Changing a minibinder at the helical face of a staphylococcal protein

The surface our binder covers is a stretch of helices, with basic side chains toward one end, a mostly nonpolar patch in the middle, and histidines and a glutamate beyond. It belongs to a GA module-containing protein from Staphylococcus aureus. Every structure and every effect on binding here comes from computer prediction, not measurement.

The target sequence is: GSKFINEDKPQKDAYQAAVQQAKDLINNTGNPTLDKSQVEQLTQEVKTAKDNLHGDQKLARHQQQAVTTVNALPNLNLAHQQALTDAIKAAPTRTQLAPHVHTATELDHALVTLKNSVDHVNVDIVEPT

The starting binder, with 65 residues, is: MSSRRRLTPRERRQFAALRRAIAARDRAEMERALRRLGLPPFVDPDDSVEEMVGIAEWYLRAHAA

A model of the two together, with the target as the first chain:
Amino acid sequence: GSKFINEDKPQKDAYQAAVQQAKDLINNTGNPTLDKSQVEQLTQEVKTAKDNLHGDQKLARHQQQAVTTVNALPNLNLAHQQALTDAIKAAPTRTQLAPHVHTATELDHALVTLKNSVDHVNVDIVEPT
Amino acid sequence: MSSRRRLTPRERRQFAALRRAIAARDRAEMERALRRLGLPPFVDPDDSVEEMVGIAEWYLRAHAA
């Protein structure tokens, strides 16, 4: 299953490596770089790695928010909640969270309507006279 | 023929407000309308307005008749 909070290790490693390369360049007194393009390349690599890491951390936070939202819906049973939260935890991007929350919310609304219909059928069957 | 759930008058107002906020590229109004609809935007303050627009447009399409 998805370990969305702990799934950012490759991105953490890439960020830490880019930062370490930048530190090594900055602190190199024995063979200091005079090449502007090398400095610019490392700057871009750090920025890219940071953006990737932030994207994964944002996904994990929003996955947890979506799970909390689904688990708070009053008419879903545990099986509904488990299936929808499993899909949320498996989502690869933040934009794929919205369809699952939409499905959960619409199912919750539909269950209200179904429950009311069942109650009216039971009343009609039990008390038709 | 409506096989989808009808929107309440309040929901219609909020989707209309969302549509206007998207056209105006007004992040705060998009977020407010989505929150009133119970539809999480899944964006953070440092995300671009384009990311908010993308999520908001998805919600509009999902509720379009």

This design is the current lead as we begin. Each mutant is made from the current lead and compared with it.

We start with E11S/F42M. Glu11, in the binder's first helix, grazes the target's His109, while Phe42, in a loop, lies against its His62, Ala66, Leu97, Ala98 and Val101. The predicted effect on binding is detrimental, and we keep the starting design. No reliable complex emerges. Methionine may fill this patch less well than a ring, but either change could be responsible.

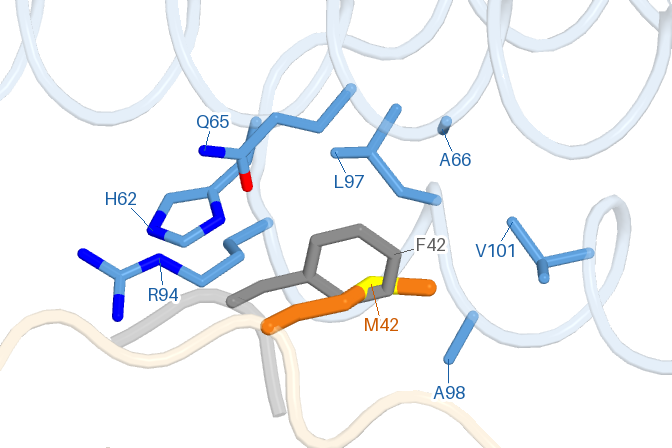
F42M beside target His62, Ala66, Leu97 and Val101, with the old side chain gray, the new one orange and target residues blue. In every panel, a dashed line is a polar contact in that particular model; some don't hold up in repeat predictions, and the text doesn't count them.

Next is R6E/V43N, both in binder loops. Arg6 has no lasting contact, and Val43 brushes the target's His62 and Arg94. Predicted binding rises, and this becomes the current lead. Glu6 stays free and Asn43 only skims the target. Elsewhere, binder Pro40 gains target Thr69, Ile55 shifts from Thr95 to Arg94, and Phe42 loses Val101. These contacts offer no clear explanation.

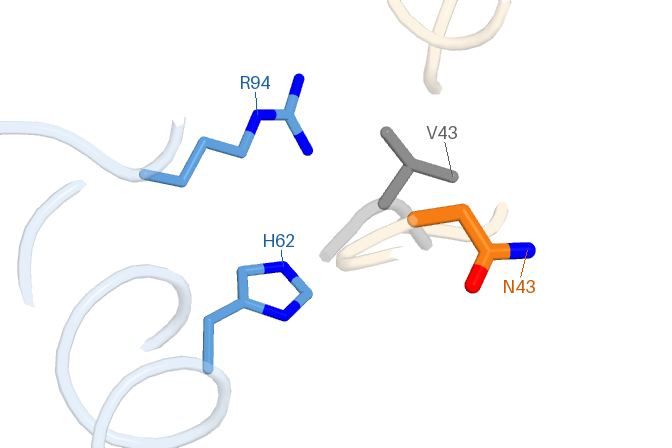
V43N near target His62 and Arg94.

W58M/Y59L alters the binder's third helix, where Trp58 rests against target Ala98, Pro99 and His102, and Tyr59 against Ala98. The pair probably leaves the binder holding far less tightly, by prediction, and is dropped. The model cannot place it convincingly. Removing both rings may cost too much contact, though we cannot say which matters.

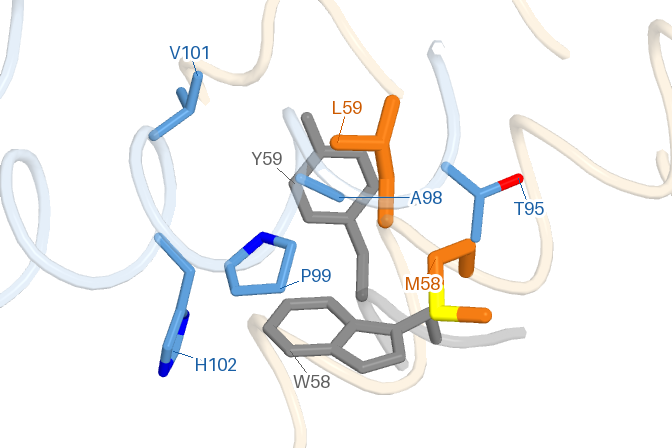
W58M/Y59L facing target Ala98, Pro99 and His102.

D44E lengthens an acidic loop residue that touches the target's Lys58, forms salt bridges with Arg61 and Arg94, and hydrogen-bonds to His62. The computed verdict is neutral, so Asp44 stays. Glutamate loses the Arg94 bridge but keeps the rest and leans on His62. Preserving the charge seems to be enough.

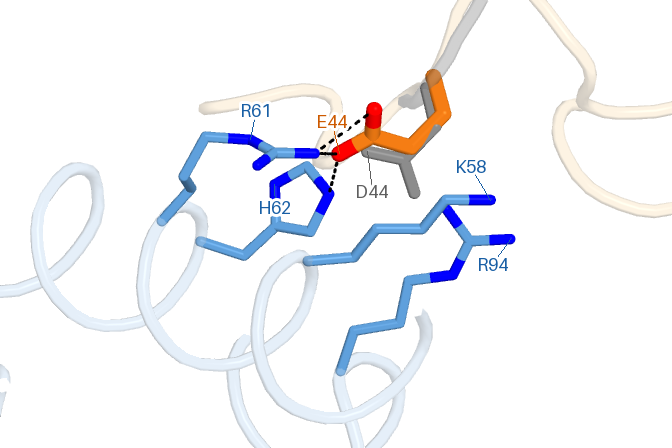
D44E among target Lys58, Arg61, His62 and Arg94.

Now take F42R/N43Q. Besides its ring contacts, Phe42 makes backbone hydrogen bonds to target His62 and Arg94, which Asn43 only skims. The modelled effect is strongly detrimental, and we discard the pair. No dependable arrangement is found. Arginine plausibly suits neither the nonpolar patch nor its basic neighbours, although its effect is not isolated.

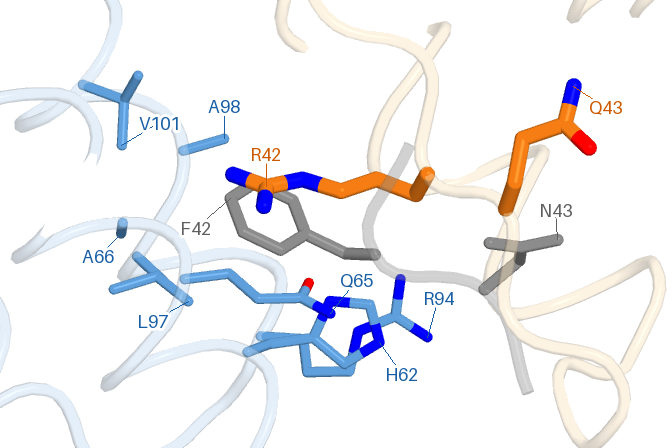
F42R/N43Q beside target His62, Arg94, Leu97 and Ala98.

In R5T/H63K, the binder's Arg5 starts out bridging to target Glu106 and touching His109, while His63, in the third helix, hydrogen-bonds to target His102. Expected binding drops, so the current lead stands. Thr5 makes no lasting contact, and Lys63 pairs with Glu106 instead of His102. That new salt bridge apparently fails to repay what the pair gives up.

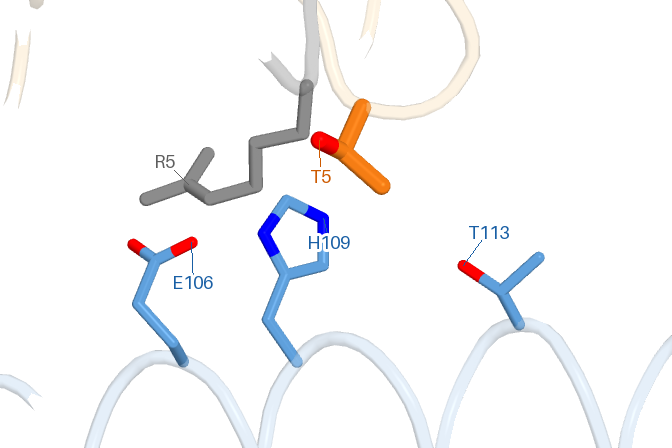
R5T near target Glu106 and His109.

R5Q/F42Y changes the same arginine by target Glu106, along with the ring over Ala66 and Leu97. The prediction is that this binder holds far less tightly, and it is set aside. It has no trustworthy placement. Tyrosine's hydroxyl could be awkward in a nonpolar site, but the change at position 5 clouds that reading.

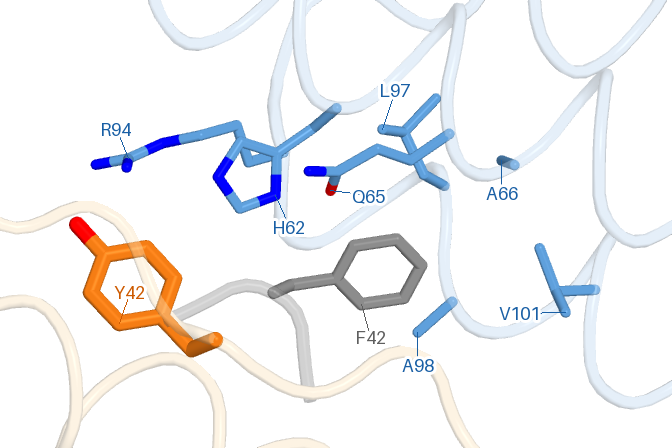
F42Y beside target His62, Ala66, Leu97 and Val101.

E51L/Y59W takes us back to the third helix, where Glu51 forms a salt bridge with target Arg94 and Tyr59 meets Ala98. The predicted verdict is strongly unfavorable, and neither change is kept. The complex is too uncertain to read. Leucine may be a poor neighbour for the arginine's charge, or tryptophan may be too bulky.

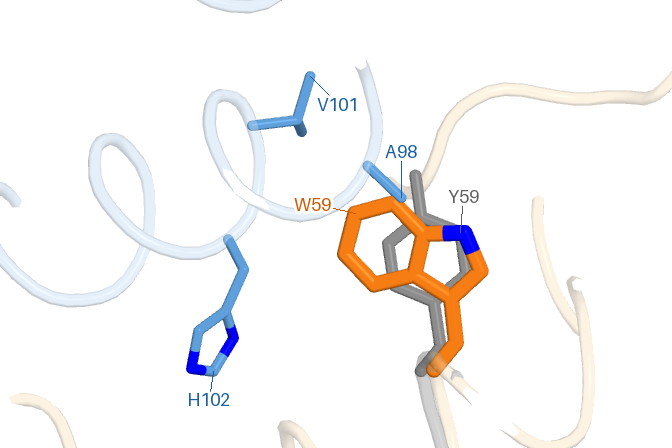
Y59W, laid onto the earlier design's pose, near target Ala98, Val101 and His102.

S3N changes a serine near the binder's amino terminus that has no consistent partner. The computed effect is neutral, and Ser3 remains. Asparagine finds no partner either, as we might expect for a polar exchange away from the contacts.

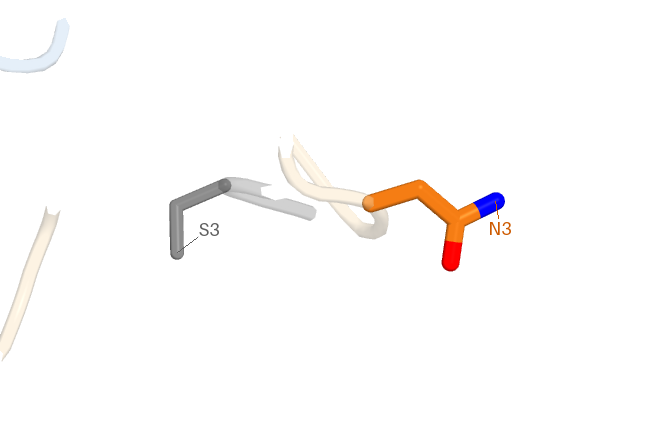
S3N, with the old binder laid onto the new pose and no target residue close enough to draw.

F42I, on its own, replaces the ring lying against target His62, Ala66, Arg94, Leu97 and Ala98. Predicted binding drops sharply, so Phe42 stays. No credible complex forms in the model, and this time we can attribute that to one change. Isoleucine is hydrophobic too, which suggests that the site needs the reach and flat shape of phenylalanine.

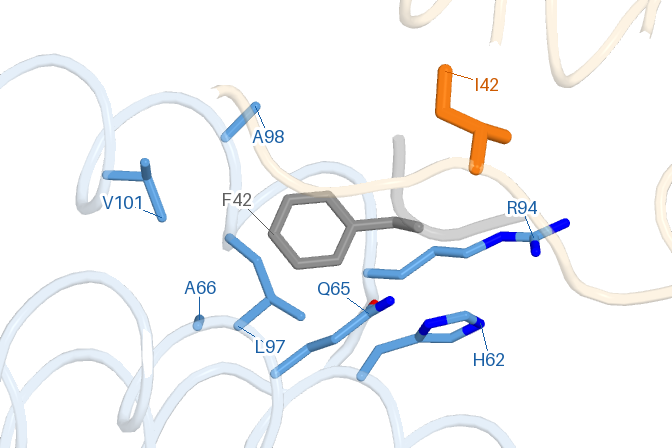
F42I, laid onto the earlier design's pose, beside target His62, Ala66, Leu97 and Ala98.

S2M/L39D involves two loop residues: Ser2, with no regular contact, and Leu39, which grazes target Val101 and Thr105. This mutant is expected to bind far less tightly and goes no further. Its position on the target is unresolved. A charge beside Val101 could be costly, though Met2 cannot be excluded as the cause.

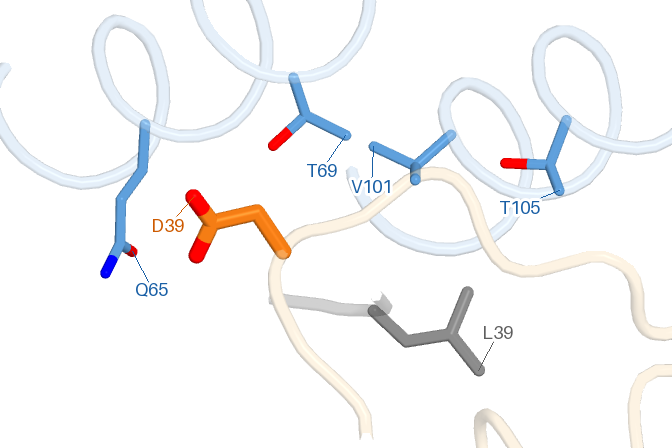
L39D, laid onto the earlier design's pose, near target Val101 and Thr105.

D44Y/D47Q replaces two loop aspartates, Asp44 bridging to target Arg61 and Arg94, and Asp47 to Arg94. The modelled verdict is strongly unfavorable, and both aspartates stay. We get no reliable structure. The likely problem is losing negative charge opposite a basic surface, perhaps compounded by tyrosine's bulk.

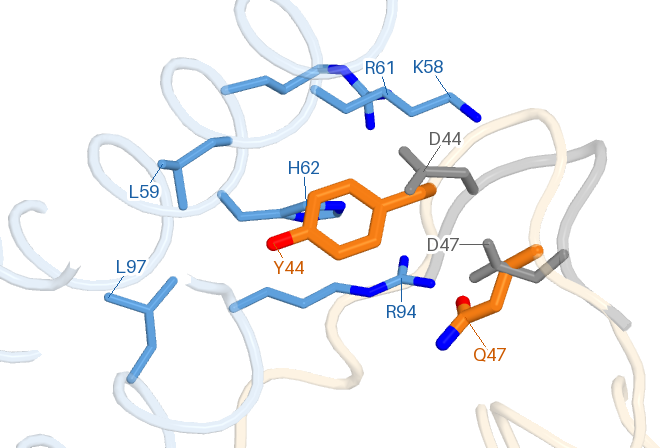
D44Y/D47Q, laid onto the earlier design's pose, facing target Lys58, Arg61, His62 and Arg94.

W58A trims the tryptophan against target Ala98, Pro99 and His102 to a methyl group. The predicted effect is favorable, giving us a new current lead. Ala58 touches target Thr95, binder Tyr59 gains His102 and Ala62 gains Pro99, while Phe42 loses Ala98. Perhaps the smaller residue lets the helix settle closer. Since the tryptophan is dispensable, the W58M/Y59L result may reflect losing Tyr59, or methionine fitting differently from alanine.

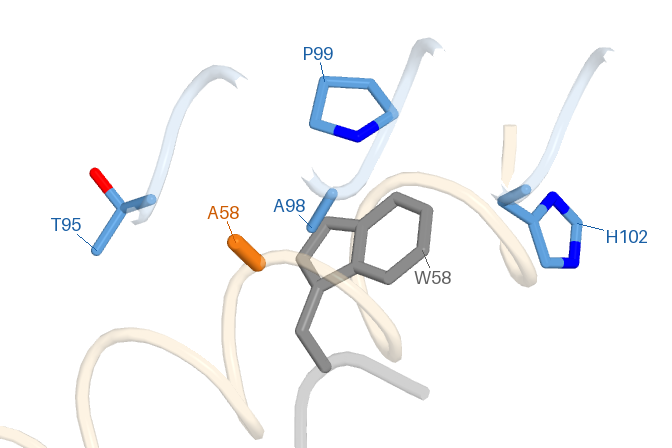
W58A near target Thr95, Ala98, Pro99 and His102.

L7F/D44E pairs a change at Leu7, a loop residue with no stable contact, with another at the aspartate facing target Arg61 and Arg94. Computed binding rises, and both are carried forward. Phe7 brushes target Glu106, Glu44 again keeps Arg61 and His62 but loses Arg94, and Pro40 leaves Thr69. D44E was neutral earlier, which points toward Phe7, but the background differs and so light a contact explains little.

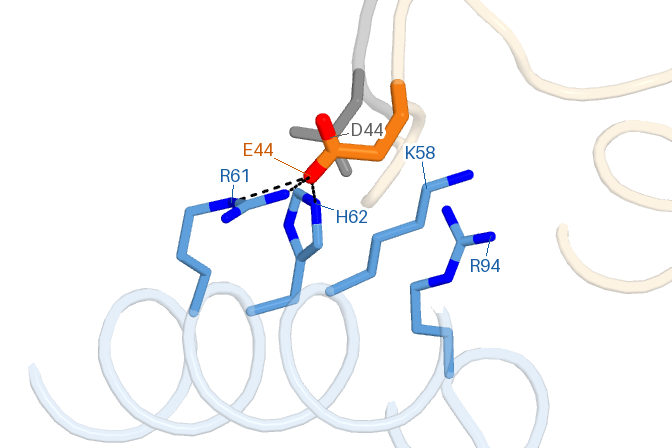
D44E among target Lys58, Arg61, His62 and Arg94.

R5N/E51Q replaces the residues bridging to target Glu106 and Arg94, respectively, with neutral amides. The binder is predicted to hold more tightly, and it becomes the current lead. Asn5 has no lasting contact, while Gln51 still lies along Arg94. Binder Phe7 now meets target His102 and His109, and Glu11 hydrogen-bonds to His109, although Leu39 loses His102 and Ile55 loses Arg94. The amino-terminal segment may be seating itself better, but we cannot divide the credit.

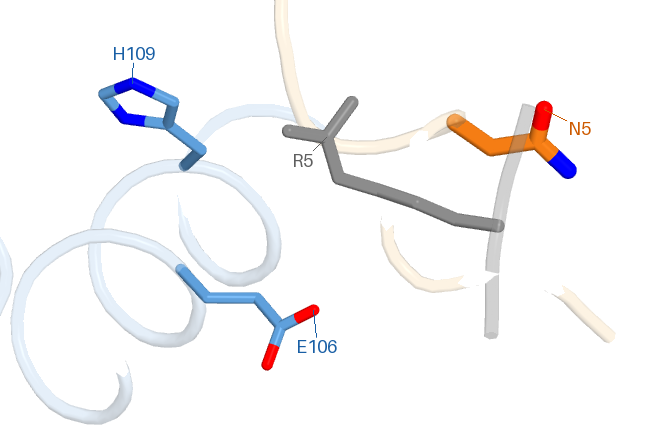
R5N near target Glu106 and His109.

Consider E6K/F42Y. The binder's Glu6 by now rests against target Glu106 and Ala110, and Phe42 against His62, Ala66, Leu97 and Val101. The computed verdict is strongly unfavorable, so the current lead stays. Lys6 loses its hold, and Tyr42 keeps most contacts but not Leu97. Ile55 regains Arg94, yet Phe7 and Glu11 let go of the target's histidines. Disturbance at both sites is a plausible reason, with neither change isolated.

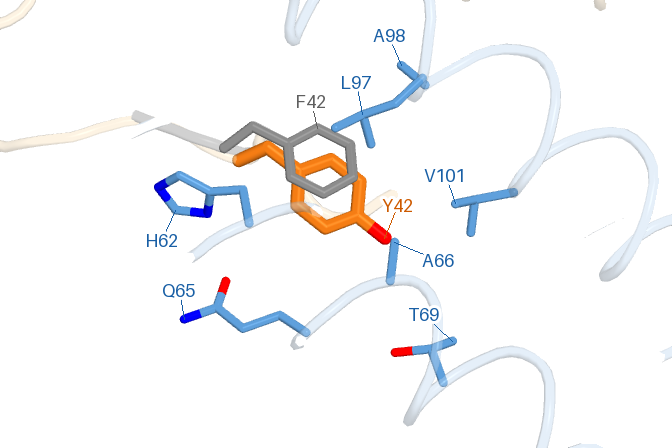
F42Y beside target His62, Ala66, Leu97 and Val101.

E11N shortens and neutralizes the first-helix residue that hydrogen-bonds to target His109. The predicted effect is detrimental, and we retain Glu11. Asn11 has no stable contact. Binder Phe7 and Phe15 lose target His102 and Pro40 loses Thr69, while Leu39 regains His102. Glutamate's reach and charge probably help hold this part of the binder in place.

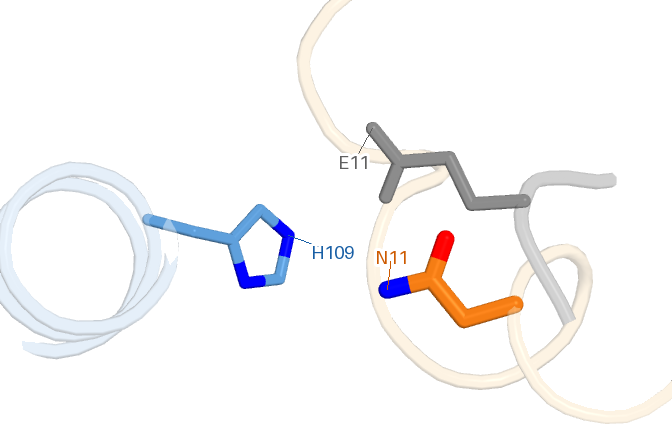
E11N near target His109.

The best design overall is therefore the lead that emerged from R5N/E51Q, carrying R5N/R6E/L7F/V43N/D44E/E51Q/W58A. Its interface is modelled with confidence, and it is predicted to bind far better than the start.

Its sequence is: MSSRNEFTPRERRQFAALRRAIAARDRAEMERALRRLGLPPFNEPDDSVEQMVGIAEAYLRAHAA

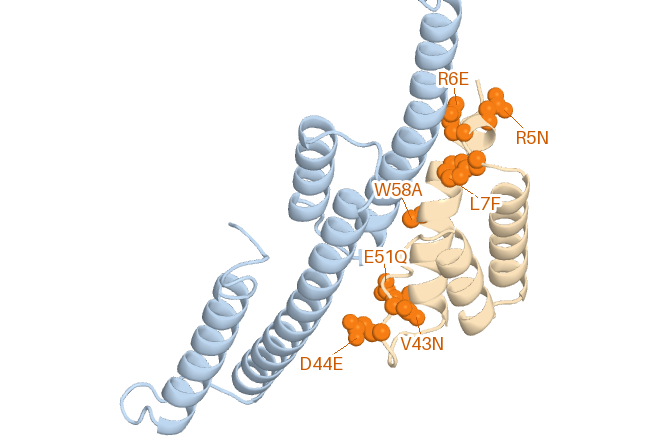
The whole final complex, with the target pale blue, the binder pale orange and side chains that differ from the start as orange spheres.

So what does this target want? The predictions favor phenylalanine at binder position 42, against the target's His62, Ala66, Leu97 and Val101. Every mutant replacing it fares worse, though only isoleucine is tested alone. They also favor an acidic loop, with Asp or Glu at 44 facing Arg61, Asp46 facing Lys58 and Asp47 facing Arg94.

Along the third helix, the predictions prefer alanine to tryptophan at 58, with Tyr59, Ala62 and His63 gathered around the target's Ala98, Pro99 and His102. At the far end, they favor Phe7 lying between the target's His102 and His109, and Glu11 reaching His109. The salt bridges from binder positions 5 and 51 appear optional.

Avoid swapping the ring at 42 or shortening Glu11. On the weaker evidence of paired changes, also be wary of neutralizing the acidic loop, putting a charge at 39, or replacing Tyr59 or His63.